Interviewer: A phenylalanine is the only aromatic residue at this site on the target, an SRPBCC domain-containing protein from Halieaceae.

The target is: MITENSVSSEEILINAPAQVVWDVILDFGNYGEWNTFCPGMKGEPVVGSPLEMQVDMGDGPQLQVEYVTKVEPIHTIVWSMENKPGDPVHADRTQRITPVDDSSCLYVTIDEFGGEFAGPMLEAMGKIVEKGFNDCAAGLKKRAEALYRERLSRETPAG

The starting minibinder is: SRERLREIQKLMKEVKEEMKEIVEEIKEAIDAGEDSEELAKLRKKLYKKLKEYKKLLDELEEAEEELAEE

A model of the two together, with the target as the first chain:
Amino acid sequence: MITENSVSSEEILINAPAQVVWDVILDFGNYGEWNTFCPGMKGEPVVGSPLEMQVDMGDGPQLQVEYVTKVEPIHTIVWSMENKPGDPVHADRTQRITPVDDSSCLYVTIDEFGGEFAGPMLEAMGKIVEKGFNDCAAGLKKRAEALYRERLSRETPAG
Amino acid sequence: SRERLREIQKLMKEVKEEMKEIVEEIKEAIDAGEDSEELAKLRKKLYKKLKEYKKLLDELEEAEEELAEE
Repeated sequence: MITENSVSSEEILINAPAQVVWDVILDFGNYGEWNTFCPGMKGEPVVGSPLEMQVDMGDGPQLQVEYVTKVEPIHTIVWSMENKPGDPVHADRTQRITPVDDSSCLYVTIDEFGGEFAGPMLEAMGKIVEKGFNDCAAGLKKRAEALYRERLSRETPAG
Repeated sequence: SRERLREIQKLMKEVKEEMKEIVEEIKEAIDAGEDSEELAKLRKKLYKKLKEYKKLLDELEEAEEELAEE
């Protein structure tokens, strides 16, 4: 979804516990296994930490650096551009997990834009970012559910 | 120096106009139904210009700090 100042994925149901989804999001070294929008990630999930992201807008990965600005374990992580006064674009990306029950949760990722160039940037980039976020959500769902099913199969009693 | 500041500000204005022009090219390409390859090239170009603008803004800040220390 695209608004005057934001781009988001659809909010999707993931058939895995919120903790499993959270662990996948924080497993930065393995992003290339599931996240086609951001196949590379280096950094720490700690407020203030720089994240070196390889973001693919359709012409191969490009390095982007953002900073973790919020961590609420199992629920929310936010990373943001530098957001200095006068920067042409400010951006804050929220990834939010909402537990539904012990084995399922909702996931959404939202980018909120500010700055003088936010409008033009949304006009130029909004659709490709929206697609990228939906691909990210779908990849996360697929990976988290596969990891959860594998865990459950290991816990199946021997016959 | 003040000359350095004026040079940076001039370059920032030029990059900003280039960014606007690229956005218009992207909007026209979307409206014309251009393929994803052409749009990706234009978006990459826009992103590079955005990085150039941010770099110039950082340089301007450094130059302002240097001038304030004189």

How are candidates judged?

Designer: Structures and outcomes alike are computed, with nothing measured. Each candidate mutates the reference, the best binder so far, and replaces it only if predicted to bind better. Mutated residues belong to the binder, their contact partners to the target.

Interviewer: Take lysine 41 to arginine, leucine 46 to isoleucine and tyrosine 47 to phenylalanine. The originals respectively graze Asp59 and touch Met121 and Gln64. Is the target held more firmly?

Designer: No, less firmly, by prediction. Ile46 keeps Met121, while Phe47 trades Gln64 for Met57 and Met125. These contacts don't clearly explain the loss.

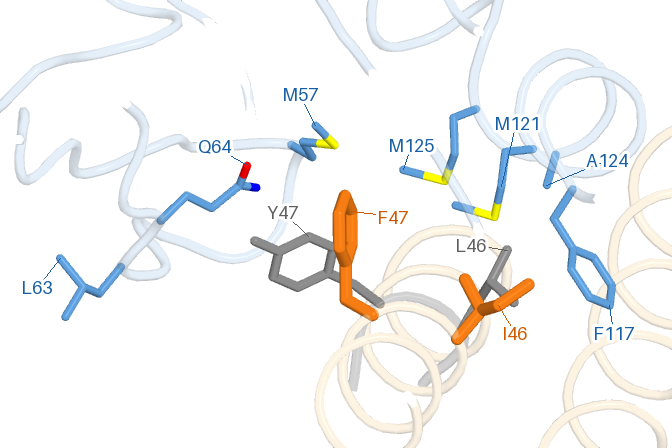
Tyrosine 47 to phenylalanine and leucine 46 to isoleucine, old side chains gray and new orange, with target Gln64 and Met121 in blue. The close-ups each come from a single predicted structure, whose polar contacts are dashed; only those that persist from model to model count as bonds in the text.

Interviewer: Do lysine 20 to methionine, lysine 27 to threonine and lysine 44 to histidine weaken or strengthen association? Those lysines brush Phe117, pair with Glu123 and touch Asp59.

Designer: Neither, in the model. Met20 lies against Phe117 and Pro120, and His44 hydrogen-bonds to Asp59, perhaps offsetting the lost Glu123 salt bridge.

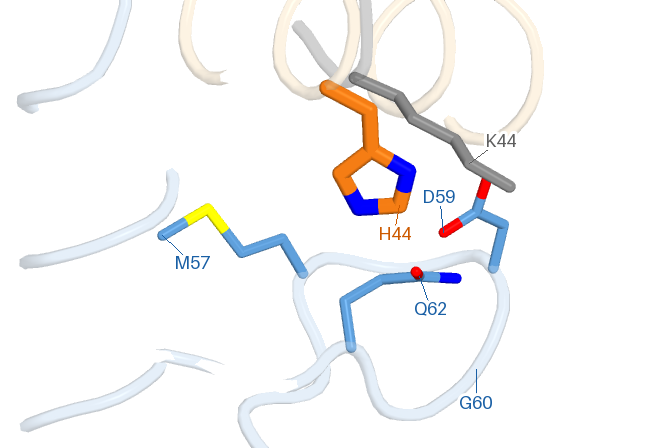
Lysine 44 to histidine, with target Asp59 and Gln62.

Interviewer: Consider lysine 27 to arginine, isoleucine 30 to leucine, lysine 51 to phenylalanine and glutamate 61 to valine. The first two face Glu123, the others Leu63's backbone and Lys84. Does this bind less well?

Designer: No, about as well, as predicted. Arg27 preserves the salt bridge. Phe51 and Val61 lose their partners, suggesting those contacts are dispensable.

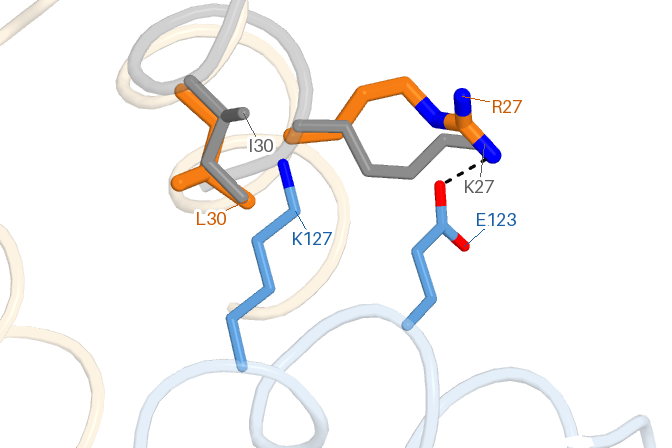
Lysine 27 to arginine and isoleucine 30 to leucine, with target Glu123 and Lys127.

Interviewer: Do isoleucine 30 to tyrosine, arginine 43 to glutamate, lysine 44 to glutamine and leucine 57 to arginine strengthen binding? Arg43 hydrogen-bonds to Ala124's backbone; the others sit by Glu123, Asp59 and Asp87.

Designer: No, predicted binding gets far weaker, and the binder shifts. Arg57 pairs with Glu82 and Asp87, but Glu43 loses the backbone bond and probably suits this acidic surface poorly.

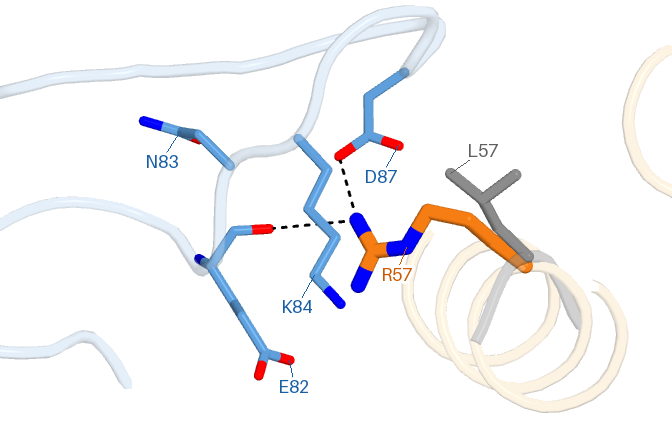
Leucine 57 to arginine, old binder overlaid on the new pose, with target Glu82, Lys84 and Asp87.

Interviewer: Which way does binding move with valine 23 to methionine, lysine 44 to proline and tyrosine 53 to leucine? Val23 touches Phe117, Pro120 and Ala124; the others, Asp59 and Pro88.

Designer: Downward, by prediction. Leu53 adds Phe117, but Met23 loses Ala124, and proline may distort the binder's second helix.

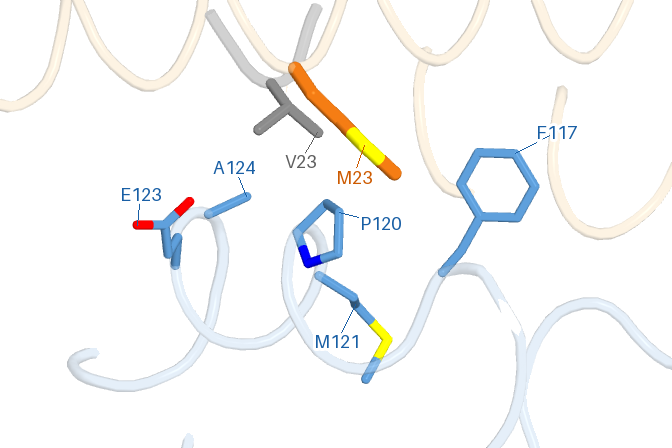
Valine 23 to methionine, with target Phe117, Pro120 and Ala124.

Interviewer: Is binding gained or reduced with methionine 19 to isoleucine, leucine 57 to phenylalanine and aspartate 58 to tryptophan? The originals sit by Phe117, Asp87 and Glu82.

Designer: Reduced, in the model. Both new rings meet the loop around target Asp87, yet binder Val23 leaves Phe117 and binder Leu50 leaves Pro88. That rearrangement may outweigh the gains.

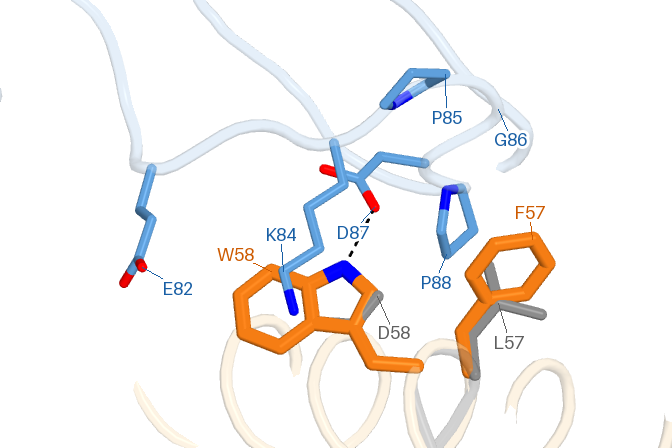
Leucine 57 to phenylalanine and aspartate 58 to tryptophan, old binder overlaid, with target Lys84 and Asp87.

Interviewer: I'm curious whether lysine 20 to proline, lysine 27 to leucine and tyrosine 47 to tryptophan grip more firmly. The originals face Phe117, Glu123 and Gln64.

Designer: No, the predicted grip is similar. Trp47 hydrogen-bonds to Gln64 and reaches Met81 and Met121, possibly balancing a helical proline and the lost Glu123 salt bridge.

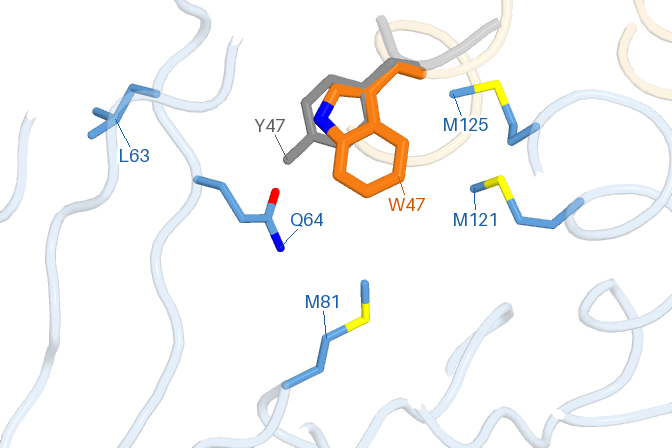
Tyrosine 47 to tryptophan, with target Gln64, Met81 and Met121.

Interviewer: Take lysine 27 to arginine, alanine 40 to arginine, lysine 44 to arginine and tyrosine 47 to lysine. The originals cover Glu123, Gly58, Asp59 and Gln64. Does association weaken or strengthen?

Designer: It is predicted to weaken, although Arg44 pairs with Asp59 and Lys47 hydrogen-bonds to Gln64. The contacts offer no clear reason.

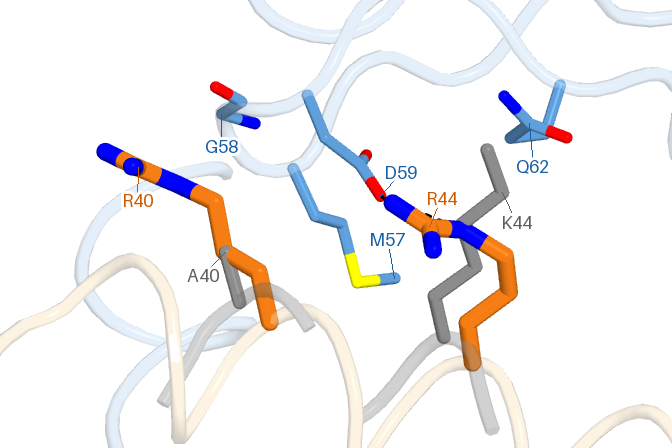
Alanine 40 to arginine and lysine 44 to arginine, with target Gly58 and Asp59.

Interviewer: Is binding poorer with lysine 20 to leucine, arginine 43 to phenylalanine and lysine 44 to asparagine? The originals face Phe117, Ala124's backbone and Asp59.

Designer: Yes, far poorer, as modelled. Leu20 meets Phe117 and Asn44 meets Gln62. Phe43 rests against Met57 and Met125, but likely cannot replace arginine's charge and hydrogen bonding.

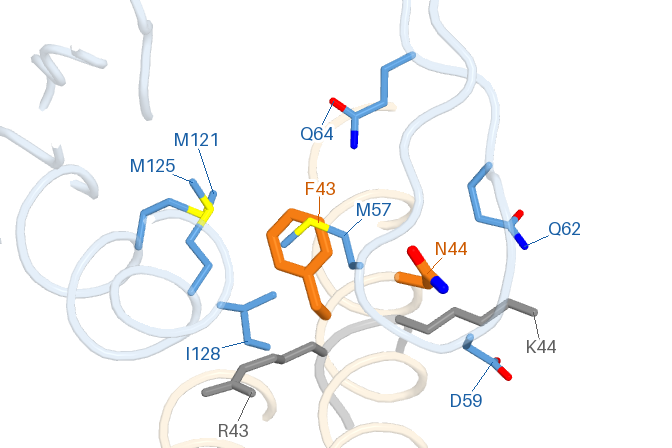
Arginine 43 to phenylalanine and lysine 44 to asparagine, with target Met57, Gln62 and Met125.

Interviewer: Do methionine 19 to lysine, leucine 46 to proline, tyrosine 47 to histidine and lysine 51 to valine strengthen binding? The originals contact Phe117, Met121, Gln64 and Leu63.

Designer: No, predicted binding falls sharply, with no reliable placement of the binder. A mid-helix proline and a charge facing Phe117 are plausible causes.

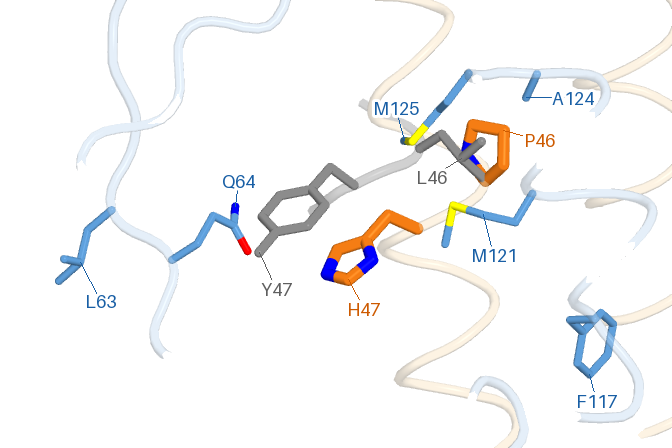
Tyrosine 47 to histidine and leucine 46 to proline, with target Gln64 and Met121.

Interviewer: Where does binding move with lysine 16 to arginine, lysine 20 to tyrosine, valine 23 to leucine and serine 36 to proline? Lys16 pairs with Glu116, the next two face Phe117, and Ser36 lacks a steady partner.

Designer: Upward, by prediction, so this becomes the reference. Arg16 and Tyr20 both bond to Glu116 and lean on Phe117, Leu23 reaches Met121, and Pro36 meets Asp59 as the binder shifts. Fuller coverage of the hydrophobic patch probably helps, though no mutation is tested alone.

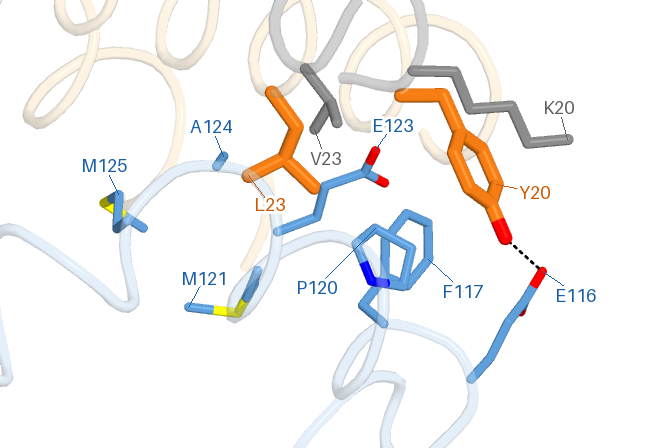
Valine 23 to leucine and lysine 20 to tyrosine, with target Glu116, Phe117 and Met121.

Interviewer: Is binding gained or reduced with proline 36 to valine, arginine 43 to glutamate, lysine 44 to glutamate and aspartate 58 to serine? Arg43 now pairs with Asp59; the others contact Asp59, Gln62 and Lys84.

Designer: Reduced, in the model. Val36 and Ser58 keep their partners, but Glu44 only grazes Gln62, and Glu43 probably repels Asp59.

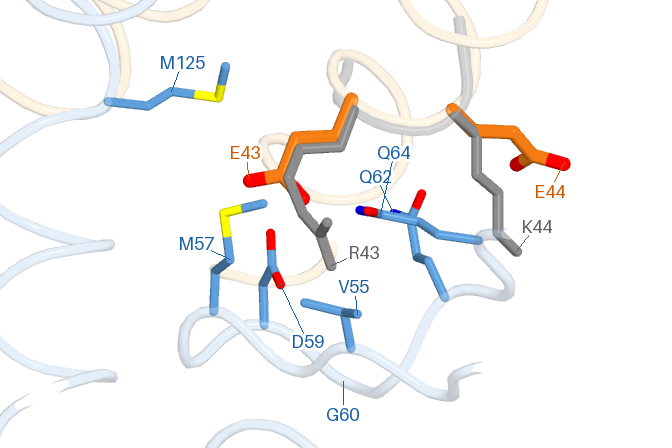
Arginine 43 to glutamate and lysine 44 to glutamate, with target Asp59 and Gln62.

Interviewer: Do methionine 19 to phenylalanine, leucine 39 to isoleucine, alanine 40 to tyrosine and lysine 54 to aspartate hold the target more firmly? Met19 touches Pro88 and Phe117, the next two touch Asp59, and Lys54 pairs with Asp87.

Designer: No, far less firmly, by prediction. Ile39 nearly loses Asp59, and Asp54 turns a salt bridge into likely repulsion.

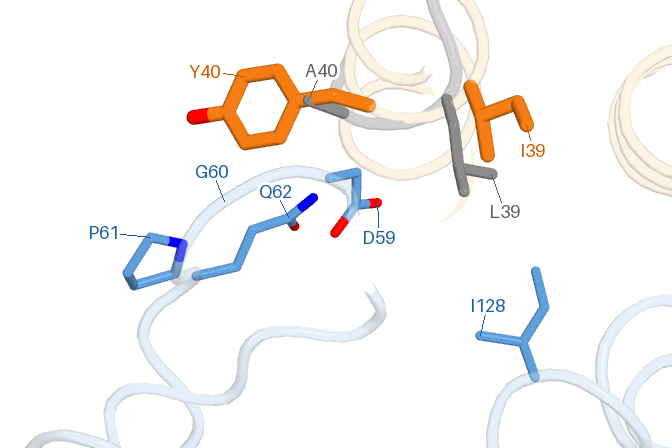
Alanine 40 to tyrosine and leucine 39 to isoleucine, with target Asp59 and Gln62.

Interviewer: Do leucine 39 to phenylalanine, leucine 46 to phenylalanine and leucine 50 to isoleucine weaken or strengthen association? These leucines touch Asp59, skim Met125, and cover Pro88 and Val89.

Designer: They strengthen predicted association, making this the reference. Phe39 adds Met57, Met125 and Ile128, Phe46 meets Met121, and Ile50 keeps Val89. The rings probably fill hydrophobic space better, and binder Arg43 gains hydrogen bonds to Gln64 and Gly60's backbone.

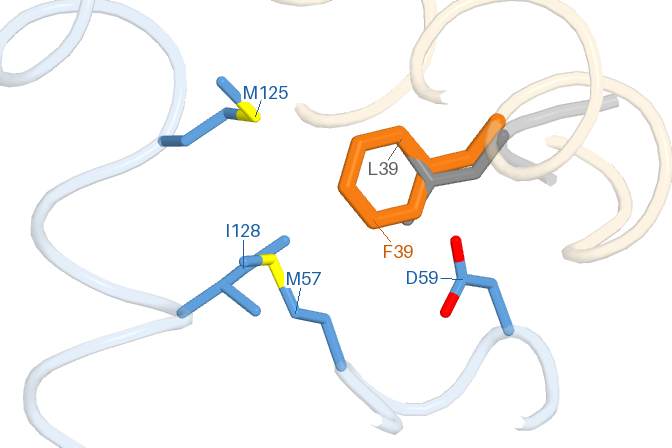
Leucine 39 to phenylalanine, with target Met57, Met125 and Ile128.

Interviewer: Is binding poorer with tyrosine 20 to asparagine, leucine 23 to tyrosine and proline 36 to lysine? Together, the originals cover Glu116, Phe117, Pro120, Met121 and Asp59.

Designer: Yes, far poorer, as computed. The binder shifts, Asn20 keeps only Phe117, Tyr23 swaps Met121 for Glu123, and Lys36 loses contact. Thinner hydrophobic packing may be responsible.

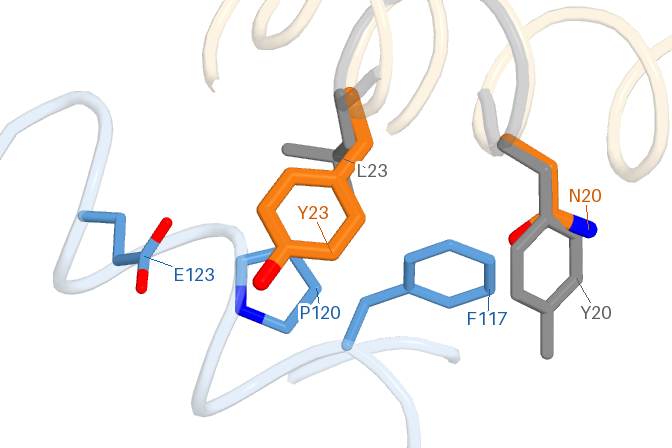
Leucine 23 to tyrosine and tyrosine 20 to asparagine, old binder overlaid, with target Phe117, Pro120 and Glu123.

Interviewer: Do arginine 16 to phenylalanine, phenylalanine 39 to tryptophan, arginine 43 to lysine and tyrosine 53 to aspartate strengthen binding? The arginines pair with Glu116 and Asp59; the rings touch the Met125 patch and Pro88.

Designer: No, predicted binding is far weaker. The binder docks differently, with Phe16 on Met125, Lys43 at Glu116 and Trp39 unpartnered, perhaps because several anchors vanish together.

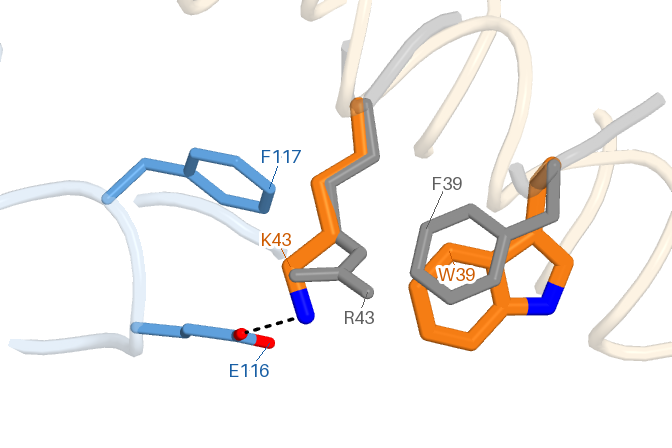
Arginine 43 to lysine and phenylalanine 39 to tryptophan, old binder overlaid, with target Glu116 and Phe117.

Interviewer: Which way does binding move with glutamate 28 to valine, alanine 40 to glycine and lysine 44 to arginine? Glu28 lacks a steady partner; the others contact Gln62.

Designer: It stays about flat in the prediction. Val28 remains unpartnered, while Gly40's backbone and Arg44 keep Gln62, which may explain the tie.

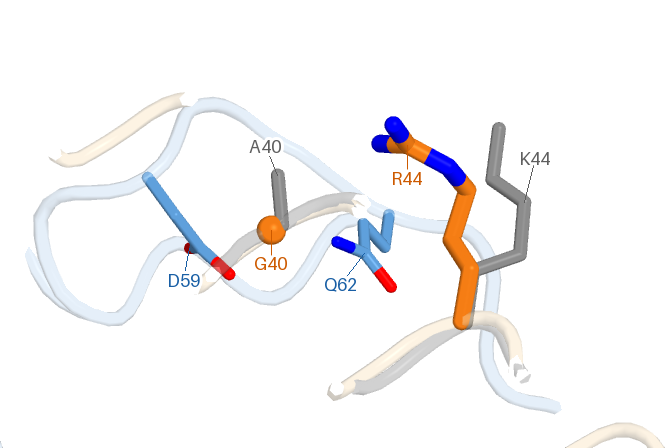
Alanine 40 to glycine and lysine 44 to arginine, with target Asp59 and Gln62.

Interviewer: Which design is best overall?

Designer: The one carrying Arg16, Tyr20, Leu23, Pro36, Phe39, Phe46 and Ile50. It is predicted to bind far better than the start, with a confidently modelled interface.

Its sequence is: SRERLREIQKLMKEVREEMYEILEEIKEAIDAGEDPEEFAKLRKKFYKKIKEYKKLLDELEEAEEELAEE

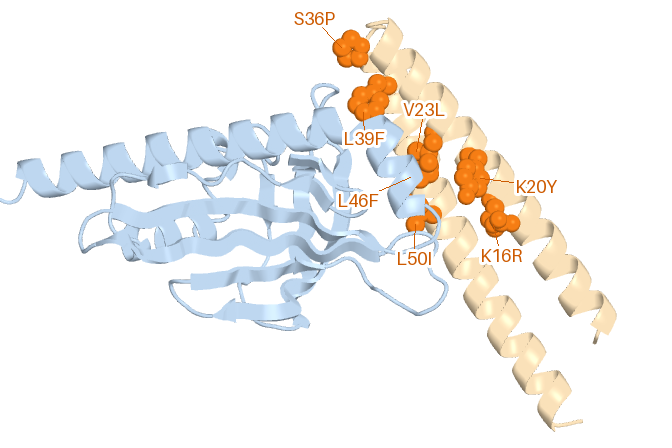
The final complex, target pale blue and binder pale orange, with mutated side chains as orange spheres.

Interviewer: What does this target want from a binder?

Designer: The predictions favor hydrophobic packing edged with complementary charges, though grouped mutations leave individual roles uncertain. On the binder's first helix, they favor Arg16 and Tyr20 bonding to target Glu116, with Met19 and Leu23 helping cover target Phe117, Pro120 and Met121.

On the second helix, they favor aromatic rings at 39 and 46 against the target's methionines, an aliphatic residue at 50 against Val89, and lysine at 54 opposite Asp87. Arginine at 43 pairs with target Asp59 and hydrogen-bonds to nearby backbone; every candidate replacing it is predicted to bind worse. The predictions also argue against acidic residues at 43 or 54, and prolines at 44 or 46.